An antibody Fv against a Geodermatophilus STAS domain

The surface we are looking at is formed by stretches of two helices, the loops that follow them and the neighbouring strands. It belongs to a STAS domain-containing protein from Geodermatophilus, and the binder covering it is an antibody Fv. The structures are all computed, and every verdict on binding comes from assessing those models, without any measurement.

The target: MLHTHDRALVATLDRSAGTIRVSGHLTSLGADLVRGTADQLRSDGHLRVTLDVRGVRAADDEGWAVLRELHRDFRRDGGELLIRG

The starting binder: VH: DVQLQESGPSLVKPSQTLSLTCSVTGDSGSKYRISWIRKFPGNRLEYMGYVDYKGNSHYNPSLKSRISITRDTSKNQYYLDLNSVTTEDTATYYCANAGGDYWGQGTLVTVSA VL: DIVLTQSPATLSVTPGNSVSLSCRASQSIGTDLHWYQQKSHESPRLLIKFASESLSGIPSRFSGSGSGTDFTLSINSVETEDFGMYFCQQVKGKIQTFGGGTKLEIK

In silico complex, binder last:
């Protein structure tokens, strides 16, 4: 039974540009992958990260809540999480 | 209201270690990305390095391992140690968050025999 | 190492006139550039984030523009409190760097 593959989020990182492009389903599980990726960029010194969500097919409230929390974390750094939708 | 404040000695002798503390108040429990910056006589600014939200430190290569930036999250304090100072290290020292929204007031440190 | 070159080093202006300050990067930094004002005996004051983003509490006469390698801070109708040092800072690299500064002084 392969239900997790039907709901997977795929993320592509362009580290030099500071861009994360995502496609698939933005659930809390998928958004945690995005958070971990963005947190690594923060640790590497990126103040501004672009999160491209144009490939997201479906999202739930829990997924969006994780992204809002991440946005606040960037603001505390004095940076910015740009969401391209 | 978040405030940053530097503290430490204002006079240090050559060859000694310069030790400064940045205290963060007004936002307990938060982990900041704190940078140390210094301004030399003549208005030149130098970015010295930072400690990230995970506690990893990153340094300007120009300081060639003379520098240590650390933190104590229980005290919400961030520390700068600069070893083997010379008169060339005379400067006003600042702490700031990485994006530059918050700066301490600065502390002048003179290195003199 | 990303070098920022500010010009001019000193800019003399009569209050009421407008000025532009230049910052040039040795390599493309996108819009990852901040502008600061620093008056004598004060900490740097953030004026502009990410090349052109305005900030609450900063007078609207300050504006920023540019991307890539060429950046400009504009001050429309300079006021007497605007005199002091102006610095650009690149925030693209892990280790950030500052320009050498422009001194804005009364003519």
């Amino acid at each position: 039974m392969l239900h997790t593959h039907d709901r997977a989020l795929v993320a592509t990182l362009d580290r030099s540009a500071g861009t994360i492009r995502v496609s698939g389903h933005l659930t809390s599980l998928g958004a945690d992958l995005v958070r971990g990726t963005a947190d690594q960029l923060r640790s590497d010194g990126h103040l501004r990260v672009t999160l491209d969500v144009r490939g997201v097919r479906a999202a739930d409230d829990e997924g969006w809540a994780v992204l809002r929390e991440l946005h606040r974390d960037f603001r505390r750094d004095g940076g910015e999480l740009l969401i391209r939708g | 209201d978040v405030q940053l404040q530097e503290s430490g000695p204002s006079l240090v002798k050559p060859s000694q270690t310069l030790s400064l503390t940045c205290s963060v108040t007004g936002d307990s429990g938060s982990k900041y990305r704190i940078s140390w910056i210094r301004k030399f006589p003549g208005n030149r600014l130098e970015y010295m390095g930072y400690v990230d939200y995970k506690g990893n430190s990153h340094y300007n290569p120009s300081l060639k391992s003379r520098i240590s930036i650390t933190r104590d999250t229980s005290k919400n304090q961030y520390y700068l140690d600069l070893n083997s100072v010379t008169t060339e290290d005379t400067a006003t020292y600042y702490c700031a968050n990485a994006g530059g929204d918050y700066w301490g007031q600065g502390t002048l440190v003179t290195v003199s025999a | 190492d990303i070098v920022l070159t500010q010009s001019p080093a000193t800019l003399s202006v009569t209050p009421g006139n407008s000025v532009s300050l230049s910052c040039r990067a040795s390599q493309s930094i996108g819009t990852d550039l901040h502008w600061y004002q620093q008056k004598s005996h004060e900490s740097p004051r953030l004026l502009i984030k990410f090349a052109s983003e305005s900030l609450s509490g900063i007078p609207s006469r300050f504006s920023g523009s540019g991307s890539g390698t060429d950046f400009t801070l504009s001050i429309n109708s300079v006021e007497t409190e605007d005199f002091g040092m102006y610095f650009c800072q690149q925030v693209k690299g892990k280790i950030q760097t500052f320009g050498g500064g422009t001194k804005l002084e009364i003519k």

HC and LC mark the binder's heavy and light chains, numbered sequentially rather than by an antibody scheme; residues without either prefix belong to the target. Each variant carries one replacement and is compared with the parent sequence, the best design up to that point.

1. Leucine in place of HC Asp52 is predicted to leave the binder holding the target far less tightly. This CDR-H2 aspartate hydrogen-bonds to Ser43 on a target helix. Leucine cannot make that bond, which may be why the variant has no reliable pose.

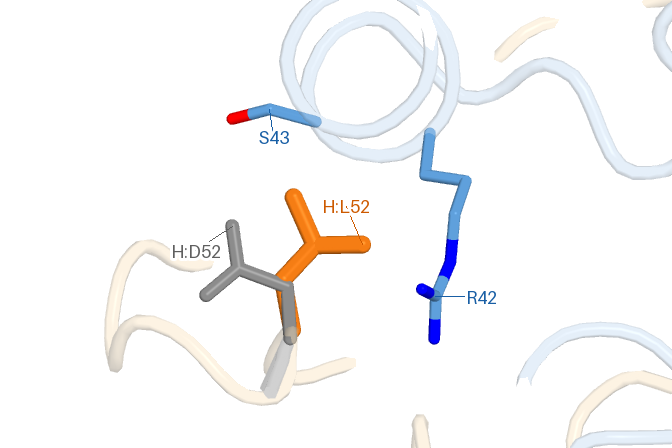
Leucine in place of HC Asp52 beside Arg42 and Ser43, with the old side chain gray, the new one orange and target residues blue. These views use one predicted model apiece and draw its polar contacts as dashes; the text goes by what most predictions agree on, which may be fewer bonds.

2. When asparagine is introduced in place of HC Ala98, predicted binding is greatly weakened. The CDR-H3 alanine only grazes Leu47 and Asp77, and with asparagine the model settles on no convincing complex. Perhaps a polar amide is poorly accommodated beside the leucine.

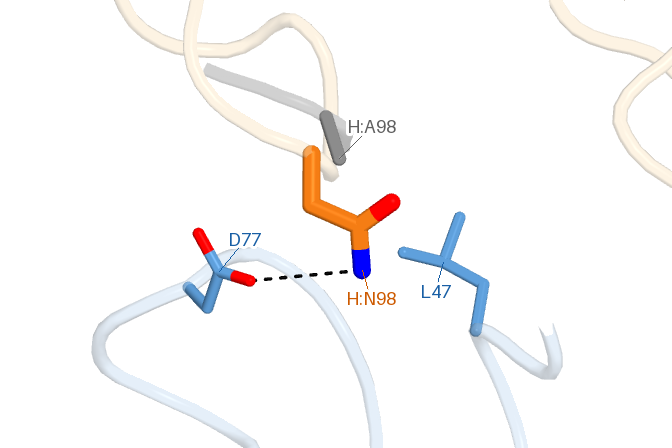
Asparagine in place of HC Ala98, with Leu47 and Asp77.

3. Consider glutamate in place of LC Val91. Relative to the parent sequence, computed affinity is sharply lowered. The valine, in CDR-L3, rests against Leu47, whereas the variant cannot be placed with confidence. Burying a charge against a hydrophobic side chain is the likely cost.

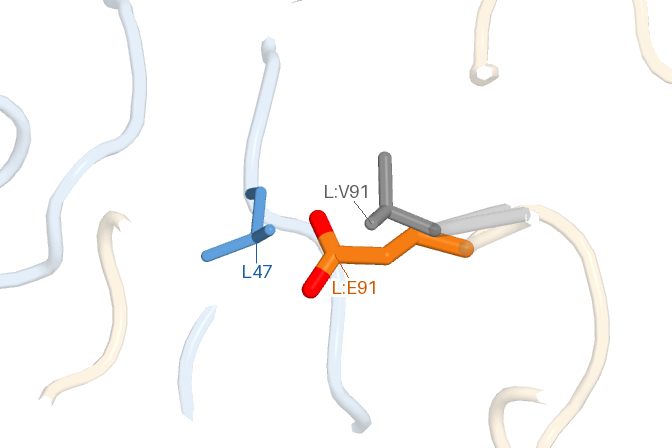
Glutamate in place of LC Val91, overlaid on the parent pose near Leu47.

4. Alanine in place of HC Gly99 probably leaves the binder far less tightly bound. This CDR-H3 glycine makes a main-chain hydrogen bond with the backbone of Asp77. One added methyl group leaves the pose uncertain, suggesting that this close approach needs glycine's small size or flexibility.

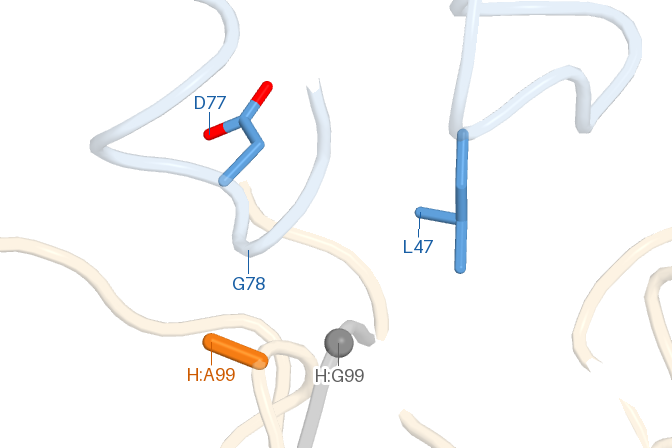
Alanine in place of HC Gly99, with Leu47, Asp77 and Gly78.

5. With proline in place of HC Gly99, modelled binding is severely weakened. No trustworthy pose emerges. Proline restricts the backbone and lacks an amide hydrogen, and either feature could disrupt the pairing that glycine makes with Asp77.

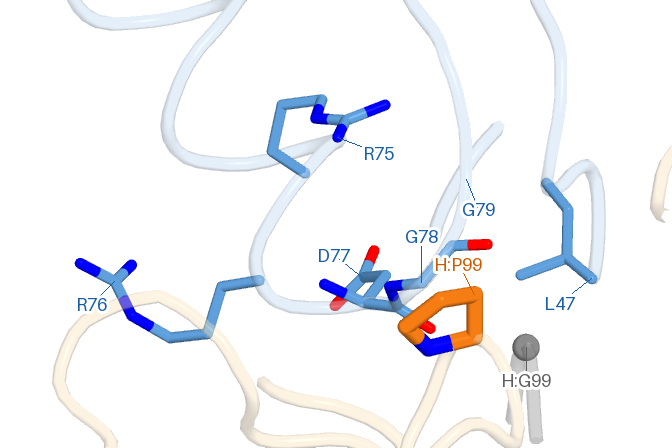
Proline in place of HC Gly99, overlaid on the parent pose with Leu47 and the stretch from Arg75 to Gly79.

6. Take aspartate in place of LC Val91. Expected affinity falls a long way. As with glutamate, packing on Leu47 gives way to an uncertain pose. Two acids of different length fare alike, so this spot seems to prefer a nonpolar group.

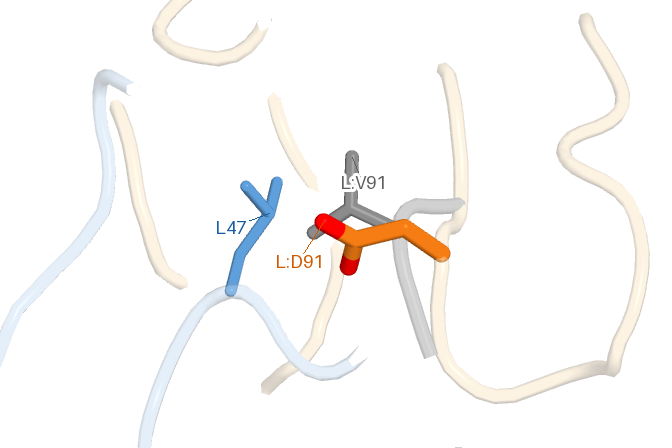
Aspartate in place of LC Val91, overlaid on the parent pose near Leu47.

7. Valine in place of HC Ala98 probably leaves binding about as tight as before. Valine packs against Asp77, which alanine only brushed. Meanwhile HC Arg33 trades its contact with Gly45 for a salt bridge to Asp77, but comes near the like-charged Arg42. These changes may cancel, and asparagine's trouble now looks more like polarity or shape than size alone.

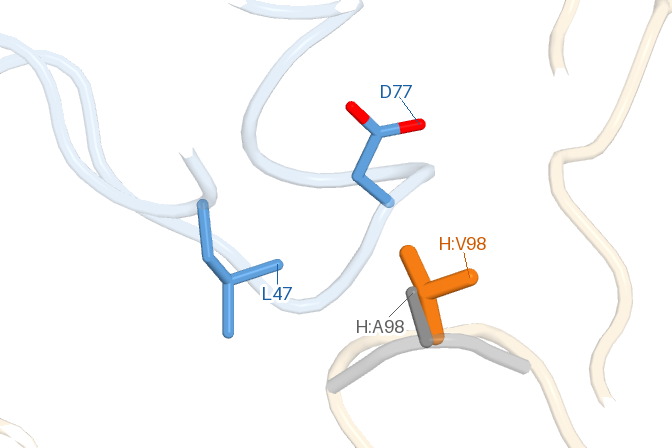
Valine in place of HC Ala98, with Leu47 and Asp77.

8. When arginine goes in place of LC Lys94, predicted binding is essentially unchanged. The CDR-L3 lysine lies against Asp44. Arginine keeps that contact and adds a salt bridge to it and a hydrogen bond to the Ser43 backbone, while HC Ala98 gains a main-chain bond with Asp77. The extra contacts bring no clear advantage, so we keep lysine.

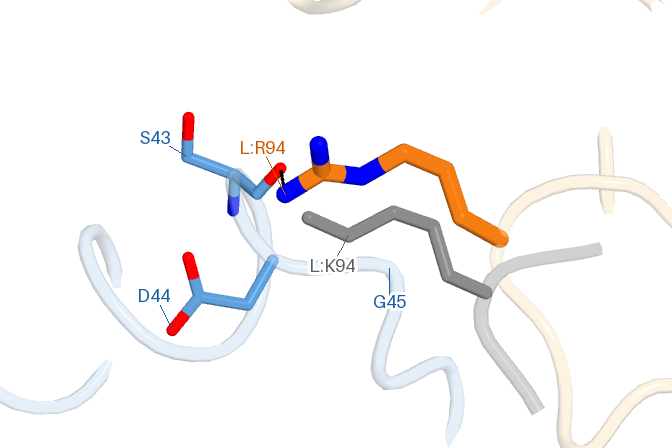
Arginine in place of LC Lys94, with Ser43, Asp44 and Gly45.

9. Consider aspartate in place of HC Gly99. Computed affinity is greatly lowered. Where glycine paired with the Asp77 backbone, there is again no dependable pose. Crowding may be compounded here by bringing one acid close to another.

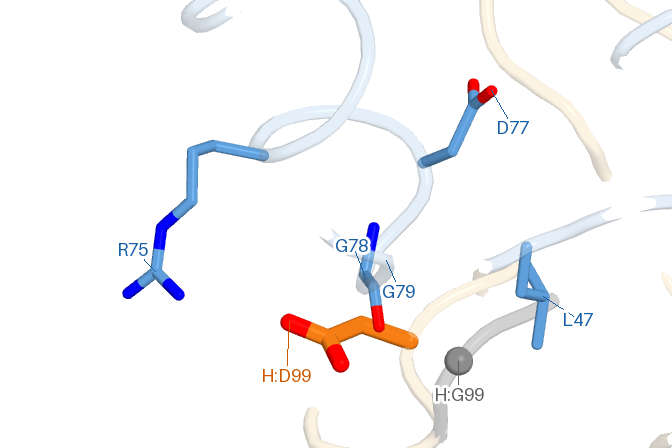
Aspartate in place of HC Gly99, overlaid on the parent pose with Leu47, Arg75, Asp77, Gly78 and Gly79.

10. Tyrosine in place of HC Gly99 is expected to leave the binder less tightly bound. The ring lies against Gly79 and Glu80 and hydrogen-bonds to the glutamate, but the whole binder shifts. Despite some new contacts, the main-chain bond with Asp77 goes, as do those of HC Tyr32 with Arg76, HC Arg33 with Gly45 and HC Asp52 with Ser43. The original pose apparently has no room for a side chain here.

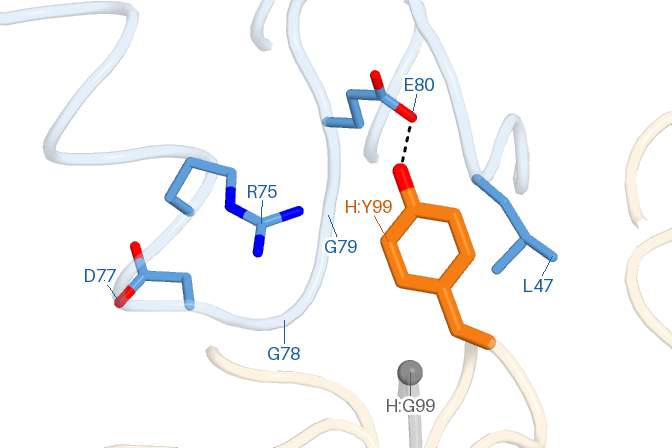
Tyrosine in place of HC Gly99, with Leu47, Arg75 and the stretch from Asp77 to Glu80.

11. When histidine is introduced in place of HC Tyr53, predicted binding is improved. Both rings sit in CDR-H2 against Asp39, Arg42 and Ser43. Histidine gives up tyrosine's hydrogen bond to the Asp39 backbone, and HC Ala98 gains a main-chain bond with Asp77. That bond also appeared in variant 8 without benefit, so the contacts do not fully explain the gain; the smaller ring may simply fit better. This becomes the parent sequence.

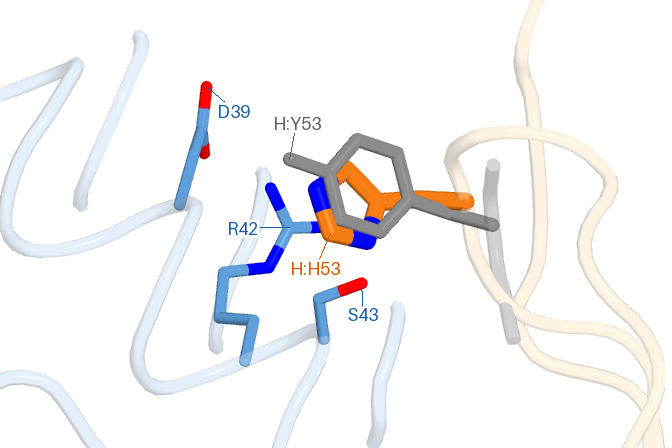
Histidine in place of HC Tyr53, with Asp39, Arg42 and Ser43.

12. Take alanine in place of LC Phe50. Modelled affinity drops steeply. The CDR-L2 phenylalanine spans Leu47, Arg48, Gly79 and Glu80, while alanine reaches only Arg48. That arginine also loses its hydrogen bond from LC Thr31 and its salt bridge with LC Asp32, and HC Arg33 loses a bond to the Gly45 backbone. The ring seems to support the surrounding polar contacts as well as covering surface.

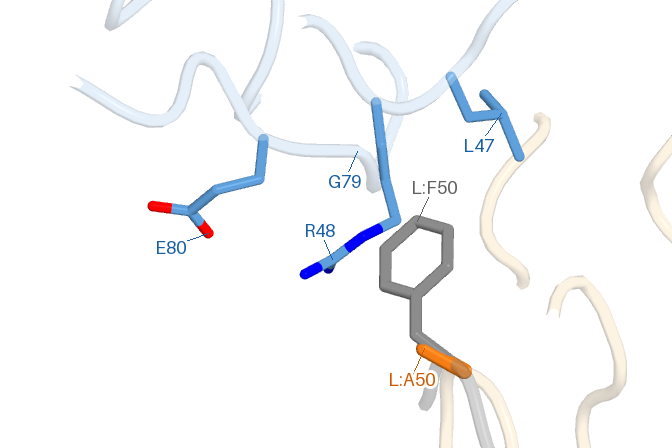
Alanine in place of LC Phe50, with Leu47, Arg48, Gly79 and Glu80.

13. Arginine in place of HC His58 probably leaves the target held just as tightly. The CDR-H2 histidine only skims Ser43, and arginine finds no lasting partner. Little appears to be lost or gained, and histidine stays.

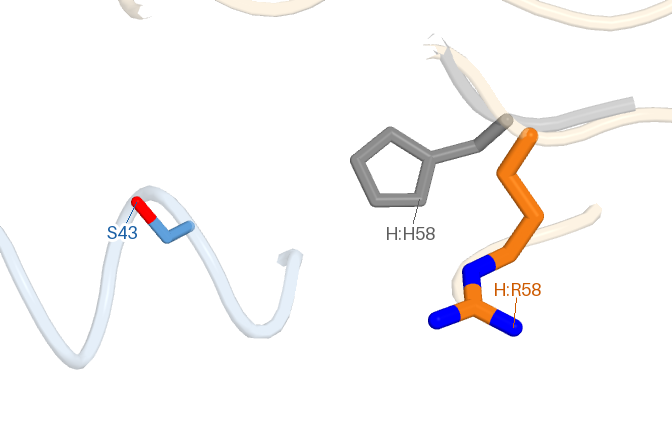
Arginine in place of HC His58, with Ser43.

14. With glutamate in place of LC Lys49, computed binding is weakened. This framework lysine hydrogen-bonds to the backbone of Gly78, whereas glutamate makes only glancing contact with Arg75 and Gly78. A carboxylate cannot donate a hydrogen bond to a backbone carbonyl, which plausibly accounts for the loss.

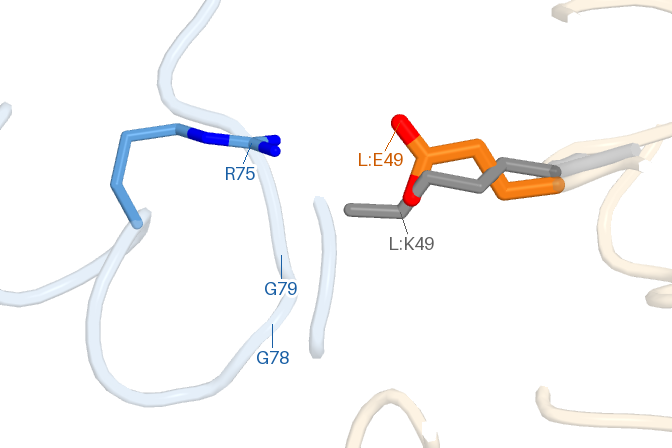
Glutamate in place of LC Lys49, with Arg75, Gly78 and Gly79.

15. Consider arginine in place of HC Asp101. Predicted affinity is lowered. The CDR-H3 aspartate lightly touches Arg75 and Gly78; arginine makes no stable contact. HC His53 and HC Lys54 gain contacts with Asp39, but Arg76 loses its salt bridge with HC Asp27 and its contacts with HC Ser30. Added positive charge near these two target arginines may unsettle this side of the interface.

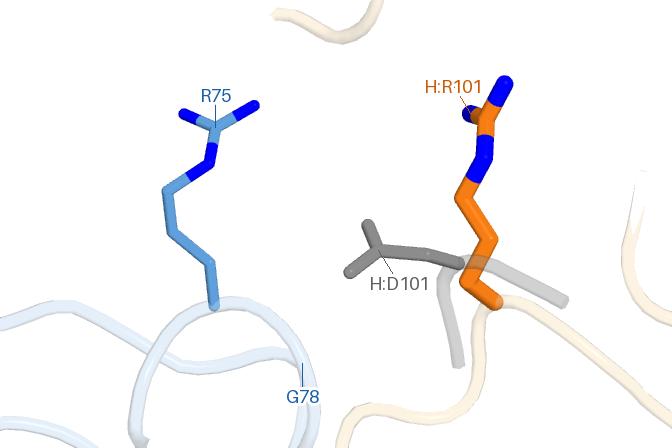
Arginine in place of HC Asp101, with Arg75 and Gly78.

16. Threonine in place of HC Arg33 probably leaves the binder holding the target more tightly. The CDR-H1 arginine lies against Gly45 and bonds to its backbone. Threonine instead hydrogen-bonds to Asp77 through both side chain and main chain, and HC Lys54 comes to rest on Asp39. A short polar residue seems well matched to Asp77, and removing a positive charge near Arg42 may help. We carry this replacement forward.

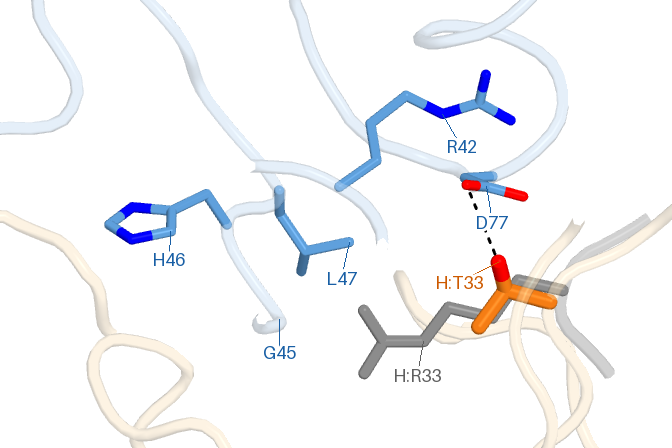
Threonine in place of HC Arg33, with Arg42, Gly45, His46, Leu47 and Asp77.

17. When phenylalanine is introduced in place of LC Gln96, expected binding is left much the same. The CDR-L3 glutamine hardly reaches Leu47, while phenylalanine packs against it. That leucine is already covered by LC Phe50 and LC Val91, so another contact may add little. Glutamine stays.

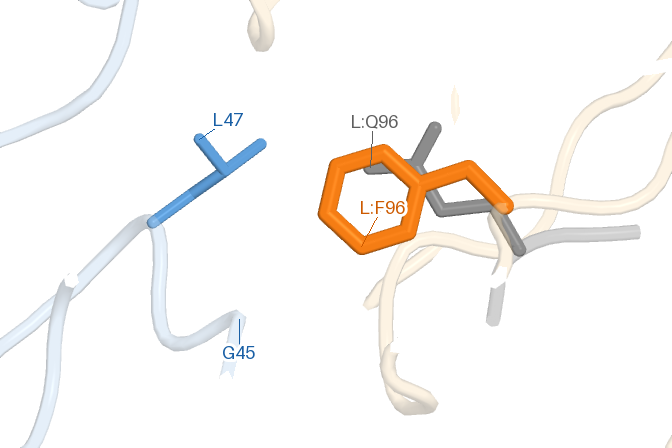
Phenylalanine in place of LC Gln96, with Gly45 and Leu47.

The best design overall is variant 16, with histidine in place of HC Tyr53 and threonine in place of HC Arg33. Its interface is modelled with confidence, and it is predicted to bind far better than the starting design.

Its sequence: VH: DVQLQESGPSLVKPSQTLSLTCSVTGDSGSKYTISWIRKFPGNRLEYMGYVDHKGNSHYNPSLKSRISITRDTSKNQYYLDLNSVTTEDTATYYCANAGGDYWGQGTLVTVSA VL: DIVLTQSPATLSVTPGNSVSLSCRASQSIGTDLHWYQQKSHESPRLLIKFASESLSGIPSRFSGSGSGTDFTLSINSVETEDFGMYFCQQVKGKIQTFGGGTKLEIK

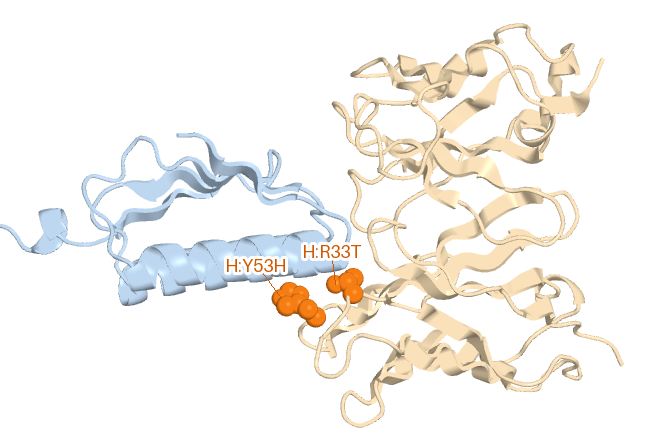
The whole final complex, with the target pale blue, the binder pale orange and the side chains that differ from the start as orange spheres.

So what does this target want? Around Asp77, the predictions favor a close backbone approach: glycine at HC 99, a short hydrogen-bonding threonine at HC 33, and alanine or valine at HC 98. On the other helix, they favor aspartate at HC 52 for Ser43 and a compact histidine ring at HC 53, with lysine or arginine at LC 94 facing Asp44.

Around Leu47, they favor nonpolar cover from LC Val91 and the broad ring of LC Phe50, flanked by LC Thr31 and LC Asp32 bonding to Arg48. The Gly78 backbone is best served by a donor such as LC Lys49.

The models argue against side chains at HC 99, acids at LC 91 or LC 49, leucine at HC 52, asparagine at HC 98, arginine at HC 101 and trimming away the ring at LC 50. Extra contacts alone, as at LC 94 and LC 96, do not ensure tighter predicted binding.